# Editing a nanobody against an Actinomadura carrier domain

The surface this nanobody covers is mostly helical, a stretch of valines, leucines and alanines bordered by loops and polar side chains. It belongs to a carrier domain-containing protein from Actinomadura.

Target sequence: MKLFRGRDTRGRVLSLLAKSQPGLSASGLRGDQRLQEDLGLDSLSVVAVAVRLHEELGVDLAALAERAPSVVTVDDLVKTVESLTDGAE

Starting nanobody: QVQLQQSGGGLVQAGGSLRLSCAASGRTSSIIYMGWFRQAPGKEREFVGGIFGSDGRTTYADSVRGRFTISRDDAKATVYLQMNSLKPEDTAVYYCATVDDDYFRKGFPLEFIWGQGTQVTVSS

A model of the two together, with the target as the first chain:
Amino acid sequence: MKLFRGRDTRGRVLSLLAKSQPGLSASGLRGDQRLQEDLGLDSLSVVAVAVRLHEELGVDLAALAERAPSVVTVDDLVKTVESLTDGAE
Amino acid sequence: QVQLQQSGGGLVQAGGSLRLSCAASGRTSSIIYMGWFRQAPGKEREFVGGIFGSDGRTTYADSVRGRFTISRDDAKATVYLQMNSLKPEDTAVYYCATVDDDYFRKGFPLEFIWGQGTQVTVSS
């Protein structure tokens, strides 16, 4: 394990979320915030985040789509991404 | 609501090319993203590539980058998958799918409406 955890999936997910919305920073995000109601992600932003997760972290979009109905909060998204990348790490 | 009709597919030798089509009908103005997926026998469905409705930006899985190209014809509400330099490992049922704004749900929904699937077989 690196000093900073080179596999900081949470940090990488929060960074991608912050980039999707004006005025957000990764340090300002909390796990209990709801993606749509609190952070304001619309359908385009959700797809853009999903595509970035694929590009940056190798998350398969079909697998993510299967899990998406249970993803409401920042922590839900983080846990989902961790589960989809865990087998490769 | 949106409905997807796929066409194309078939048998081709390794190194060959094939073009798949996915025509959308219904409320096509609500389409945000059109994706291509595939499922080989005994494997999970996997992402191949997709195109954003708003600006036409494309994305591809690493396994097909440089060989497959996605394009669209907005007048026909049709998206194409041009597959070049085909390999036996590309053999699968190919699906097109769309994320439709009318089906958007709260949270992080990535709900797809799926086409019927098209068999692509690449012989060695």
């Amino acid at each position: 394990m690196k000093l900073f955890r080179g596999r900081d999936t949470r940090g990488r997910v929060l960074s991608l979320l912050a980039k999707s919305q004006p005025g957000l920073s990764a340090s300002g995000l909390r796990g209990d915030q709801r993606l749509q109601e609190d952070l304001g992600l619309d359908s385009l932003s959700v797809v853009a985040v999903a595509v970035r997760l694929h590009e940056e972290l190798g998350v398969d979009l079909a697998a993510l789509a299967e899990r998406a109905p249970s993803v409401v909060t920042v922590d839900d998204l983080v846990k989902t991404v961790e589960s989809l990348t865990d087998g490769a790490e | 609501q949106v409905q997807l009709q796929q066409s194309g597919g078939g048998l081709v030798q390794a190194g060959g090319s094939l073009r798949l089509s996915c025509a959308a009908s219904g409320r096509t103005s609500s389409i945000i993203y059109m994706g291509w997926f595939r499922q080989a026998p005994g494997k999970e469905r996997e992402f191949v590539g997709g195109i954003f409705g708003s600006d036409g930006r494309t994305t591809y899985a690493d396994s097909v980058r440089g060989r497959f190209t996605i394009s669209r014809d907005d007048a026909k509400a049709t998206v194409y998958l041009q597959m070049n330099s085909l390999k036996p490992e590309d053999t699968a049922v190919y699906y097109c799918a769309t994320v439709d704004d009318d089906y958007f749900r709260k949270g992080f929904p990535l709900e797809f409406i799926w086409g019927q699937g098209t068999q692509v077989t690449v012989s060695s």

Every structure and every change in binding here comes from computation, with nothing measured. Residues are numbered sequentially along each chain, without an antibody numbering scheme. Each round edits the binder and is compared with the template, the best design so far.

## Round 1: Y33F and K106R

The binder's Tyr33, in CDR1, rests on target Val47 and Val51. Its Lys106, in CDR3, forms a salt bridge with target Glu37 and a backbone hydrogen bond to Gln36. If you tried Y33F and K106R, what would you expect for binding?

Result: A predicted improvement, and this becomes the template. Phe33 keeps both valines and adds target Leu61, while Arg106 only grazes Gln36 and Glu37. Shedding a hydroxyl may suit this nonpolar patch, though the pair shares the credit.

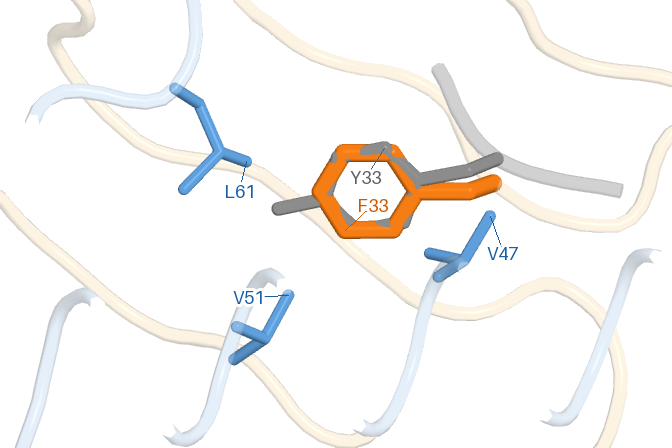
Y33F beside target Val47, Val51 and Leu61, with the old side chain gray, the new one orange and target residues blue. The close-ups each come from a single predicted structure, whose polar contacts are dashed; a bond that most other predictions lack is treated as absent in the text.

## Round 2: G107Y and F108Y

In CDR3, Gly107 hydrogen-bonds through its backbone to target Gln36. The binder's Phe108 sits among target Leu35, Val46, Val49, Leu64, Ala68, Val71 and Leu77. Are G107Y and F108Y likely to harm binding?

Result: Yes, the predicted harm is large. The pose shifts, Tyr107 finds no steady contact, and Tyr108 retains only target Ala68 and a hydrogen bond to Val71's backbone. The pocket may reject a hydroxyl, or the loop may need its glycine.

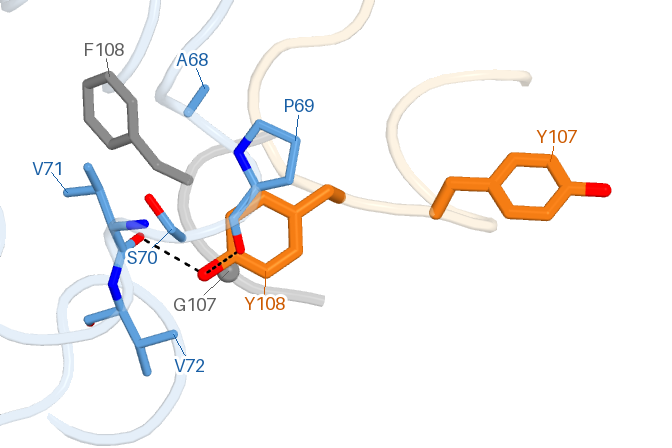
G107Y and F108Y near target Ala68, Pro69 and Val71, with the old binder laid onto the new pose.

## Round 3: I32V, D100S and R105G

The binder's Ile32, in CDR1, leans on target Ser43, which Asp100 in CDR3 only brushes. Its Arg105 makes a backbone hydrogen bond to target Gln36. Does predicted binding survive I32V, D100S and R105G intact?

Result: Yes, and it improves, giving a new template. Val32 grazes target Leu44 and Val47, Ser100 bonds through its backbone to Ser43, and Gly105 keeps the Gln36 bond. Binder Arg106 also bonds to Gln36, and Phe108 trades target Leu35 for Leu41 while gaining a backbone bond with Ala68. Smaller side chains may let CDR3 settle more closely.

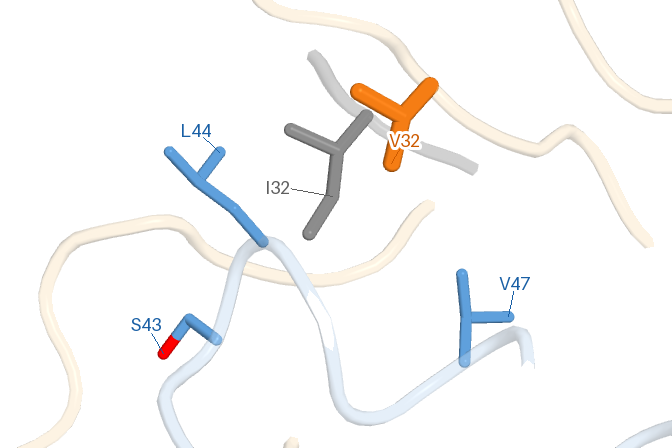
I32V beside target Ser43, Leu44 and Val47.

## Round 4: Y103I, F108E and L110V

Within CDR3, Tyr103 skims target Gln36, Ser43, Ala68 and Pro69, Phe108 fills its pocket, and Leu110 lies against target Val46, Leu64 and Ala65. Any binding penalty from Y103I, F108E and L110V?

Result: Yes, a large predicted penalty, and the complex cannot be placed reliably. Burying glutamate's charge among nonpolar side chains is the likeliest cost, although the other edits may contribute.

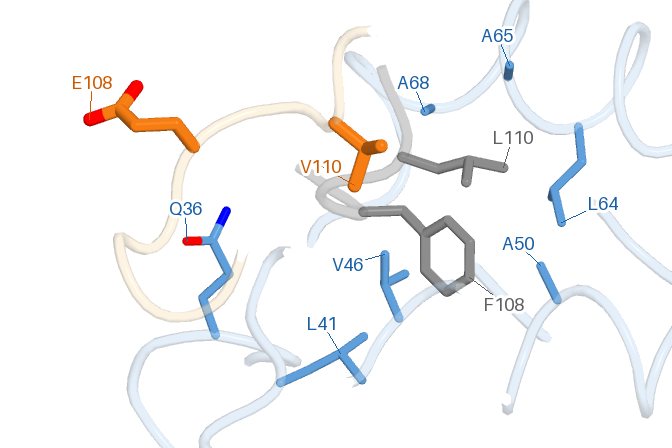
F108E and L110V laid onto the template's pose, near target Leu41, Val46 and Leu64.

## Round 5: D101E and P109G

In CDR3, Asp101 lightly touches target Ser43, and Pro109 nestles against target Gln36, Leu41, Asp42 and Val46. So if I introduce D101E and P109G, does binding go down?

Result: No, the prediction holds about steady, and the template stays. Glu101 still skims Ser43, while Gly109 makes only faint contact. Gains elsewhere, including binder Leu110 against target Val47, may offset the missing proline ring.

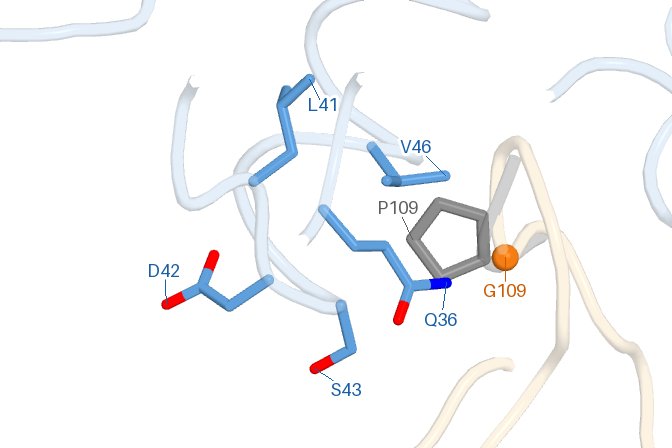
P109G beside target Gln36, Leu41, Asp42 and Val46.

## Round 6: F33I, F52I and S100N

The binder's Phe33 covers target Val47 and Val51, its Phe52 in CDR2 covers Ala48 and Val51, and its Ser100 bonds to Ser43. What would you anticipate from F33I, F52I and S100N?

Result: A steep predicted decline, with no dependable pose. Isoleucine is nonpolar too, so the broad shape of the rings may matter, but Asn100 could also be responsible.

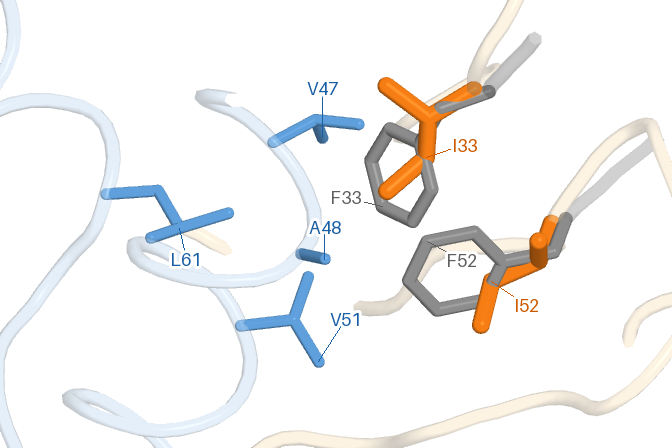
F33I and F52I laid onto the template's pose, near target Val47, Ala48 and Val51.

## Round 7: T59Q, S100Q and L110K

The binder's Thr59, in CDR2, touches target Val51 and hydrogen-bonds to Glu55. Its Ser100 holds target Ser43, and its Leu110 meets Val46, Leu64 and Ala65. Are T59Q, S100Q and L110K likely to be harmful?

Result: Yes, severely so in the prediction, which settles on no trustworthy arrangement. Lysine probably brings charge onto a surface that cannot compensate for it, and the longer glutamines may fit poorly.

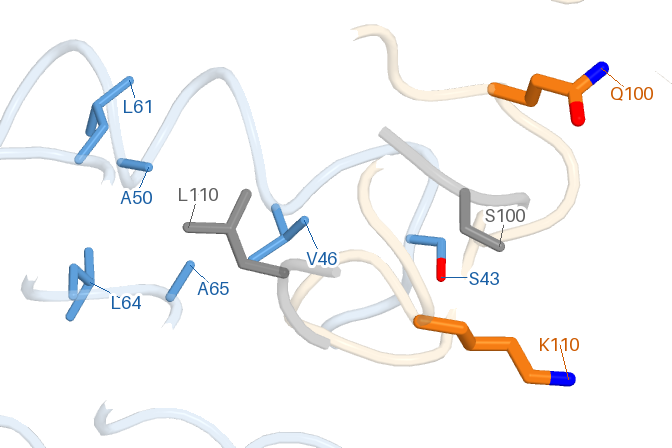
L110K and S100Q laid onto the template's pose, near target Ser43, Val46 and Leu64.

## Round 8: V32I and G105R

The binder's Val32 grazes target Leu44 and Val47, and its Gly105 bonds to Gln36. These edits restore the starting residues. Does binding come through V32I and G105R intact?

Result: No, it is predicted to weaken. Ile32 presses on target Ser43 and Val47, and Arg105 keeps the Gln36 bond, but binder Phe108 and Pro109 both lose target Leu41. At least one of the smaller residues therefore seems useful, perhaps for seating CDR3.

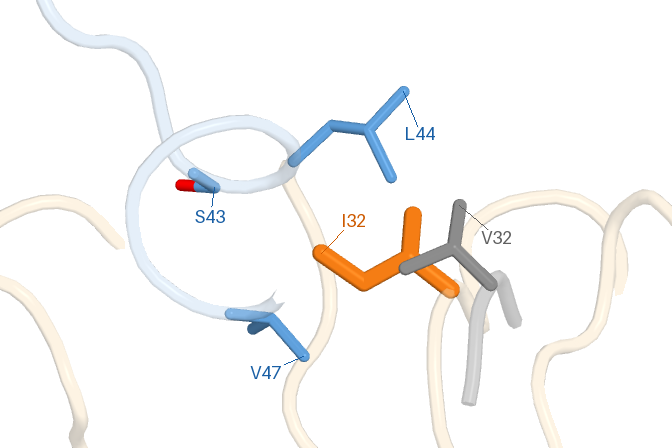
V32I beside target Ser43, Leu44 and Val47.

## Round 9: D101R, R106L and F112W

In CDR3, Asp101 skims target Ser43, Arg106 bonds through its backbone to target Gln36, and Phe112 rests on target Ala65. Is there a penalty for D101R, R106L and F112W?

Result: Yes, a heavy predicted one. Arg101 and Trp112 keep their predecessors' contacts, while Leu106 lies against target Glu37. Binder Gly105 loses its bond to Gln36, and Phe108 loses Leu41 and its Ala68 bond, suggesting a disturbed loop.

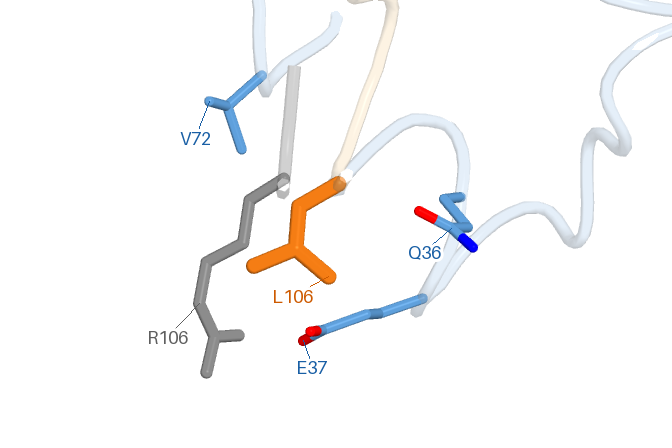
R106L near target Gln36, Glu37 and Val72.

## Round 10: R57H and R106F

The binder's Arg57, in CDR2, forms a salt bridge with target Glu55, and its Arg106 bonds to Gln36. If I introduce R57H and R106F, does binding drop?

Result: Yes, the predicted drop is large. His57 offers Glu55 a hydrogen bond in place of the salt bridge, and Phe106 only brushes Gln36. Binder Gly105 and Phe108 suffer the same losses as in round 9. Both variants remove positive charge near acidic target residues, a plausible cost.

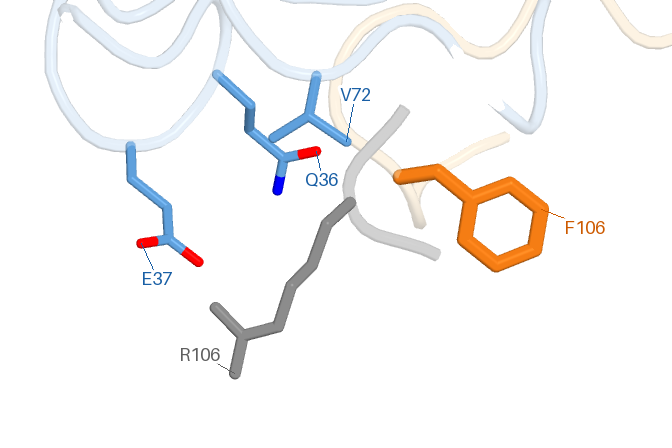
R106F near target Gln36, Glu37 and Val72.

## Round 11: T58I, G105V and P109R

The binder's Thr58, in CDR2, grazes target Glu55. Its Gly105 bonds to target Gln36, and its Pro109 meets Gln36, Leu41, Asp42 and Val46. What outcome would you expect from T58I, G105V and P109R?

Result: A large predicted decline. Ile58 has no lasting contact, Val105 keeps Gln36 and adds Ser43, and Arg109 makes only glancing contacts. Binder Phe108 loses target Leu41 and Ala68. Since glycine is tolerated at 109 in round 5, added bulk seems a likelier problem than losing proline.

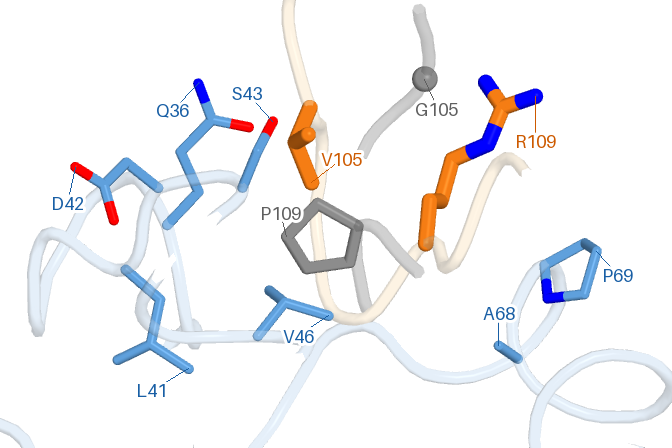
G105V and P109R near target Gln36, Leu41, Ser43 and Val46.

## Round 12: V99A and F108W

In CDR3, Val99 sits against target Val47, and Phe108 occupies its pocket, bonding backbone to backbone with target Ala68 and Val71. Should V99A and F108W be expected to hurt binding?

Result: Yes, the predicted damage is large. Ala99 hardly reaches Val47, yet Trp108 stays in the pocket with both backbone bonds. Binder Arg106 loses its Gln36 bond, and Pro109 loses target Leu41 and Asp42. The larger ring may displace its neighbors, or the missing valine may matter.

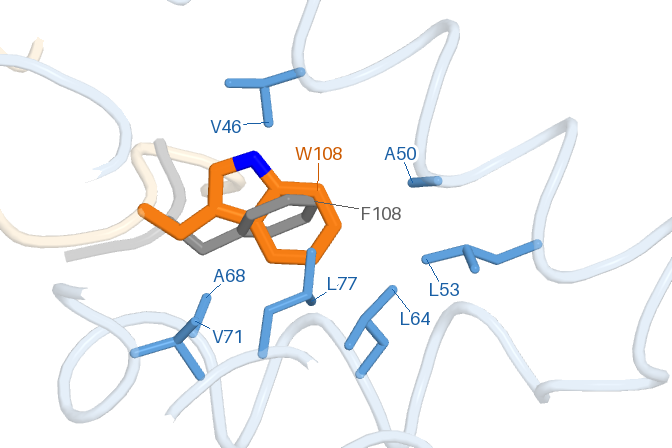
F108W among target Val46, Ala50, Leu64, Val71 and Leu77.

## Round 13: R106I, F108L and F112R

The binder's Arg106 bonds to target Gln36, its Phe108 fills the pocket, and its Phe112 covers target Ala65. Does binding survive R106I, F108L and F112R?

Result: No, it is predicted to weaken greatly, and the binder adopts a different pose. Ile106 has no stable partner, Leu108 only grazes target Lys19, and Arg112 lands by target Ser20, Leu44, Ser45 and Ala48. Together the edits apparently undo CDR3's hold on its site.

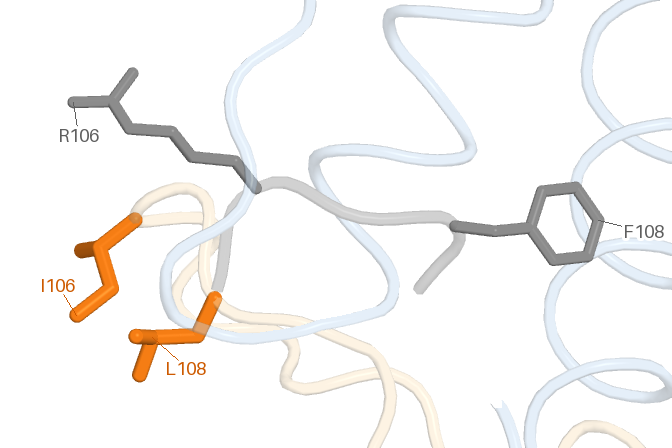
F108L and R106I with the old binder laid onto the new pose, and no target residue close enough to draw.

## Round 14: F52L and S100Y

The binder's Phe52 lies over target Ala48 and Val51, and its Ser100 bonds to Ser43. Any cost from F52L and S100Y?

Result: Yes, a large predicted cost. Leu52 meets target Val47 and Val51 but leaves Ala48, and Tyr100 loses the Ser43 bond. Binder Arg106 also releases target Gln36. Tyrosine may crowd the loop, and leucine may cover the helix less well.

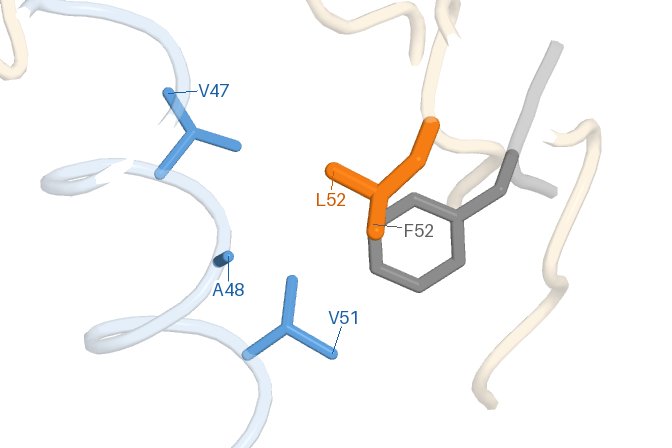
F52L beside target Val47, Ala48 and Val51.

## Round 15: F52R, L110K and F112V

The binder's Phe52 contacts target Ala48 and Val51, its Leu110 contacts Val46, Leu64 and Ala65, and its Phe112 shares Ala65. With F52R, L110K and F112V, does binding go down?

Result: Yes, predicted binding falls sharply, and no credible pose emerges. Putting positive charges against nonpolar helix faces is the probable reason.

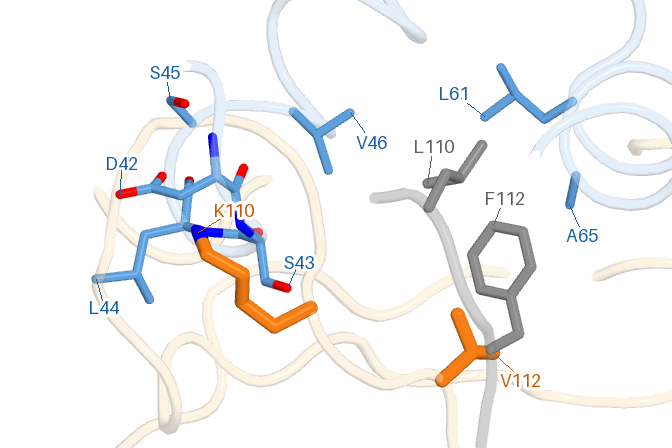
L110K and F112V laid onto the template's pose, near target Val46, Leu61 and Ala65.

## Round 16: F33I, F52D and G107T

The binder's Phe33 and Phe52 flank target Val51, and its Gly107 bonds to target Gln36. What would you anticipate from F33I, F52D and G107T?

Result: A large predicted decline, with the binder's placement unresolved. Both rings are gone, as in round 6, and aspartate is probably a poor partner for valine and alanine. Threonine may also constrain CDR3.

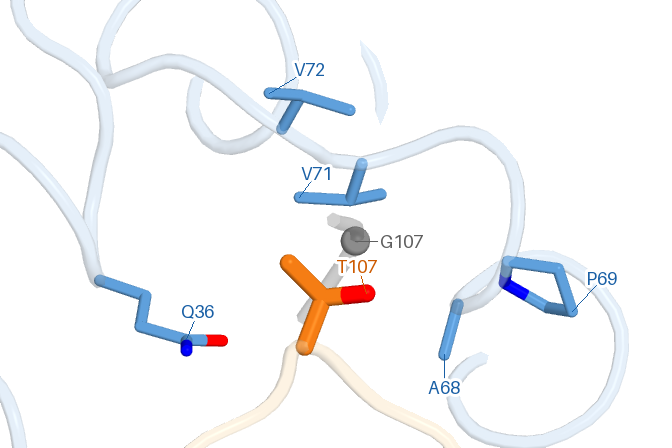
G107T near target Gln36, Ala68 and Val71.

## Round 17: S100R and G107R

The binder's Ser100 and Gly107 make backbone hydrogen bonds to target Ser43 and Gln36, respectively. Are S100R and G107R likely to harm binding?

Result: Yes, the prediction is worse. Arg100 has no steady contact, Arg107 only skims Gln36, and binder Phe108 loses target Leu41 and Val49. Side chains probably matter even for backbone bonds, because they shape the loop.

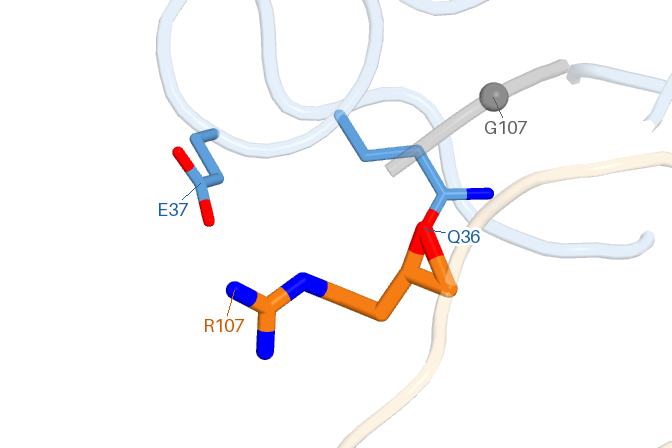
G107R near target Gln36 and Glu37, with the old binder laid onto the new pose.

## What this target wants from a binder

The best design overall comes from round 3 and carries I32V, Y33F, D100S, R105G and K106R. It is predicted to bind far better than the start, with a confidently modelled interface.

Final nanobody: QVQLQQSGGGLVQAGGSLRLSCAASGRTSSIVFMGWFRQAPGKEREFVGGIFGSDGRTTYADSVRGRFTISRDDAKATVYLQMNSLKPEDTAVYYCATVSDDYFGRGFPLEFIWGQGTQVTVSS

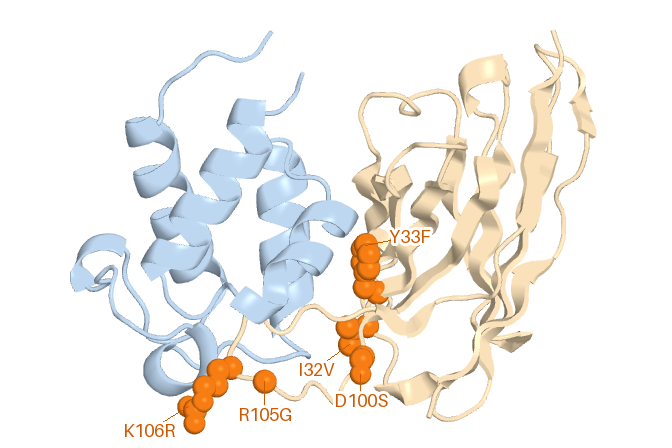
The whole final complex, with the target pale blue, the binder pale orange and side chains that differ from the start as orange spheres.

Edits always come in groups here, so preferences at single positions are inferences. The predictions favor phenylalanine at binder position 108, in the pocket lined by target Leu41, Val46, Val49, Leu64, Val71 and Leu77. Variants with tyrosine, tryptophan, leucine or glutamate there all fare far worse.

They also favor nonpolar cover for the helices: binder Phe33, Phe52 and Val99 over target Val47, Ala48 and Val51, and binder Leu110 and Phe112 around target Ala65. Framework Phe37 and Phe47, never edited, add contact with target Leu61.

At the polar rim, the predictions favor small binder residues, Ser100, Gly105 and Gly107, whose backbones bond to target Ser43 and Gln36. They favor a positive side chain at binder position 106, near target Glu37, and keeping binder Arg57 and Thr59 against target Glu55.

The changes to avoid, by these predictions, are charge on the nonpolar face, loss of the phenylalanine rings, and added bulk where CDR3 lies close to the target.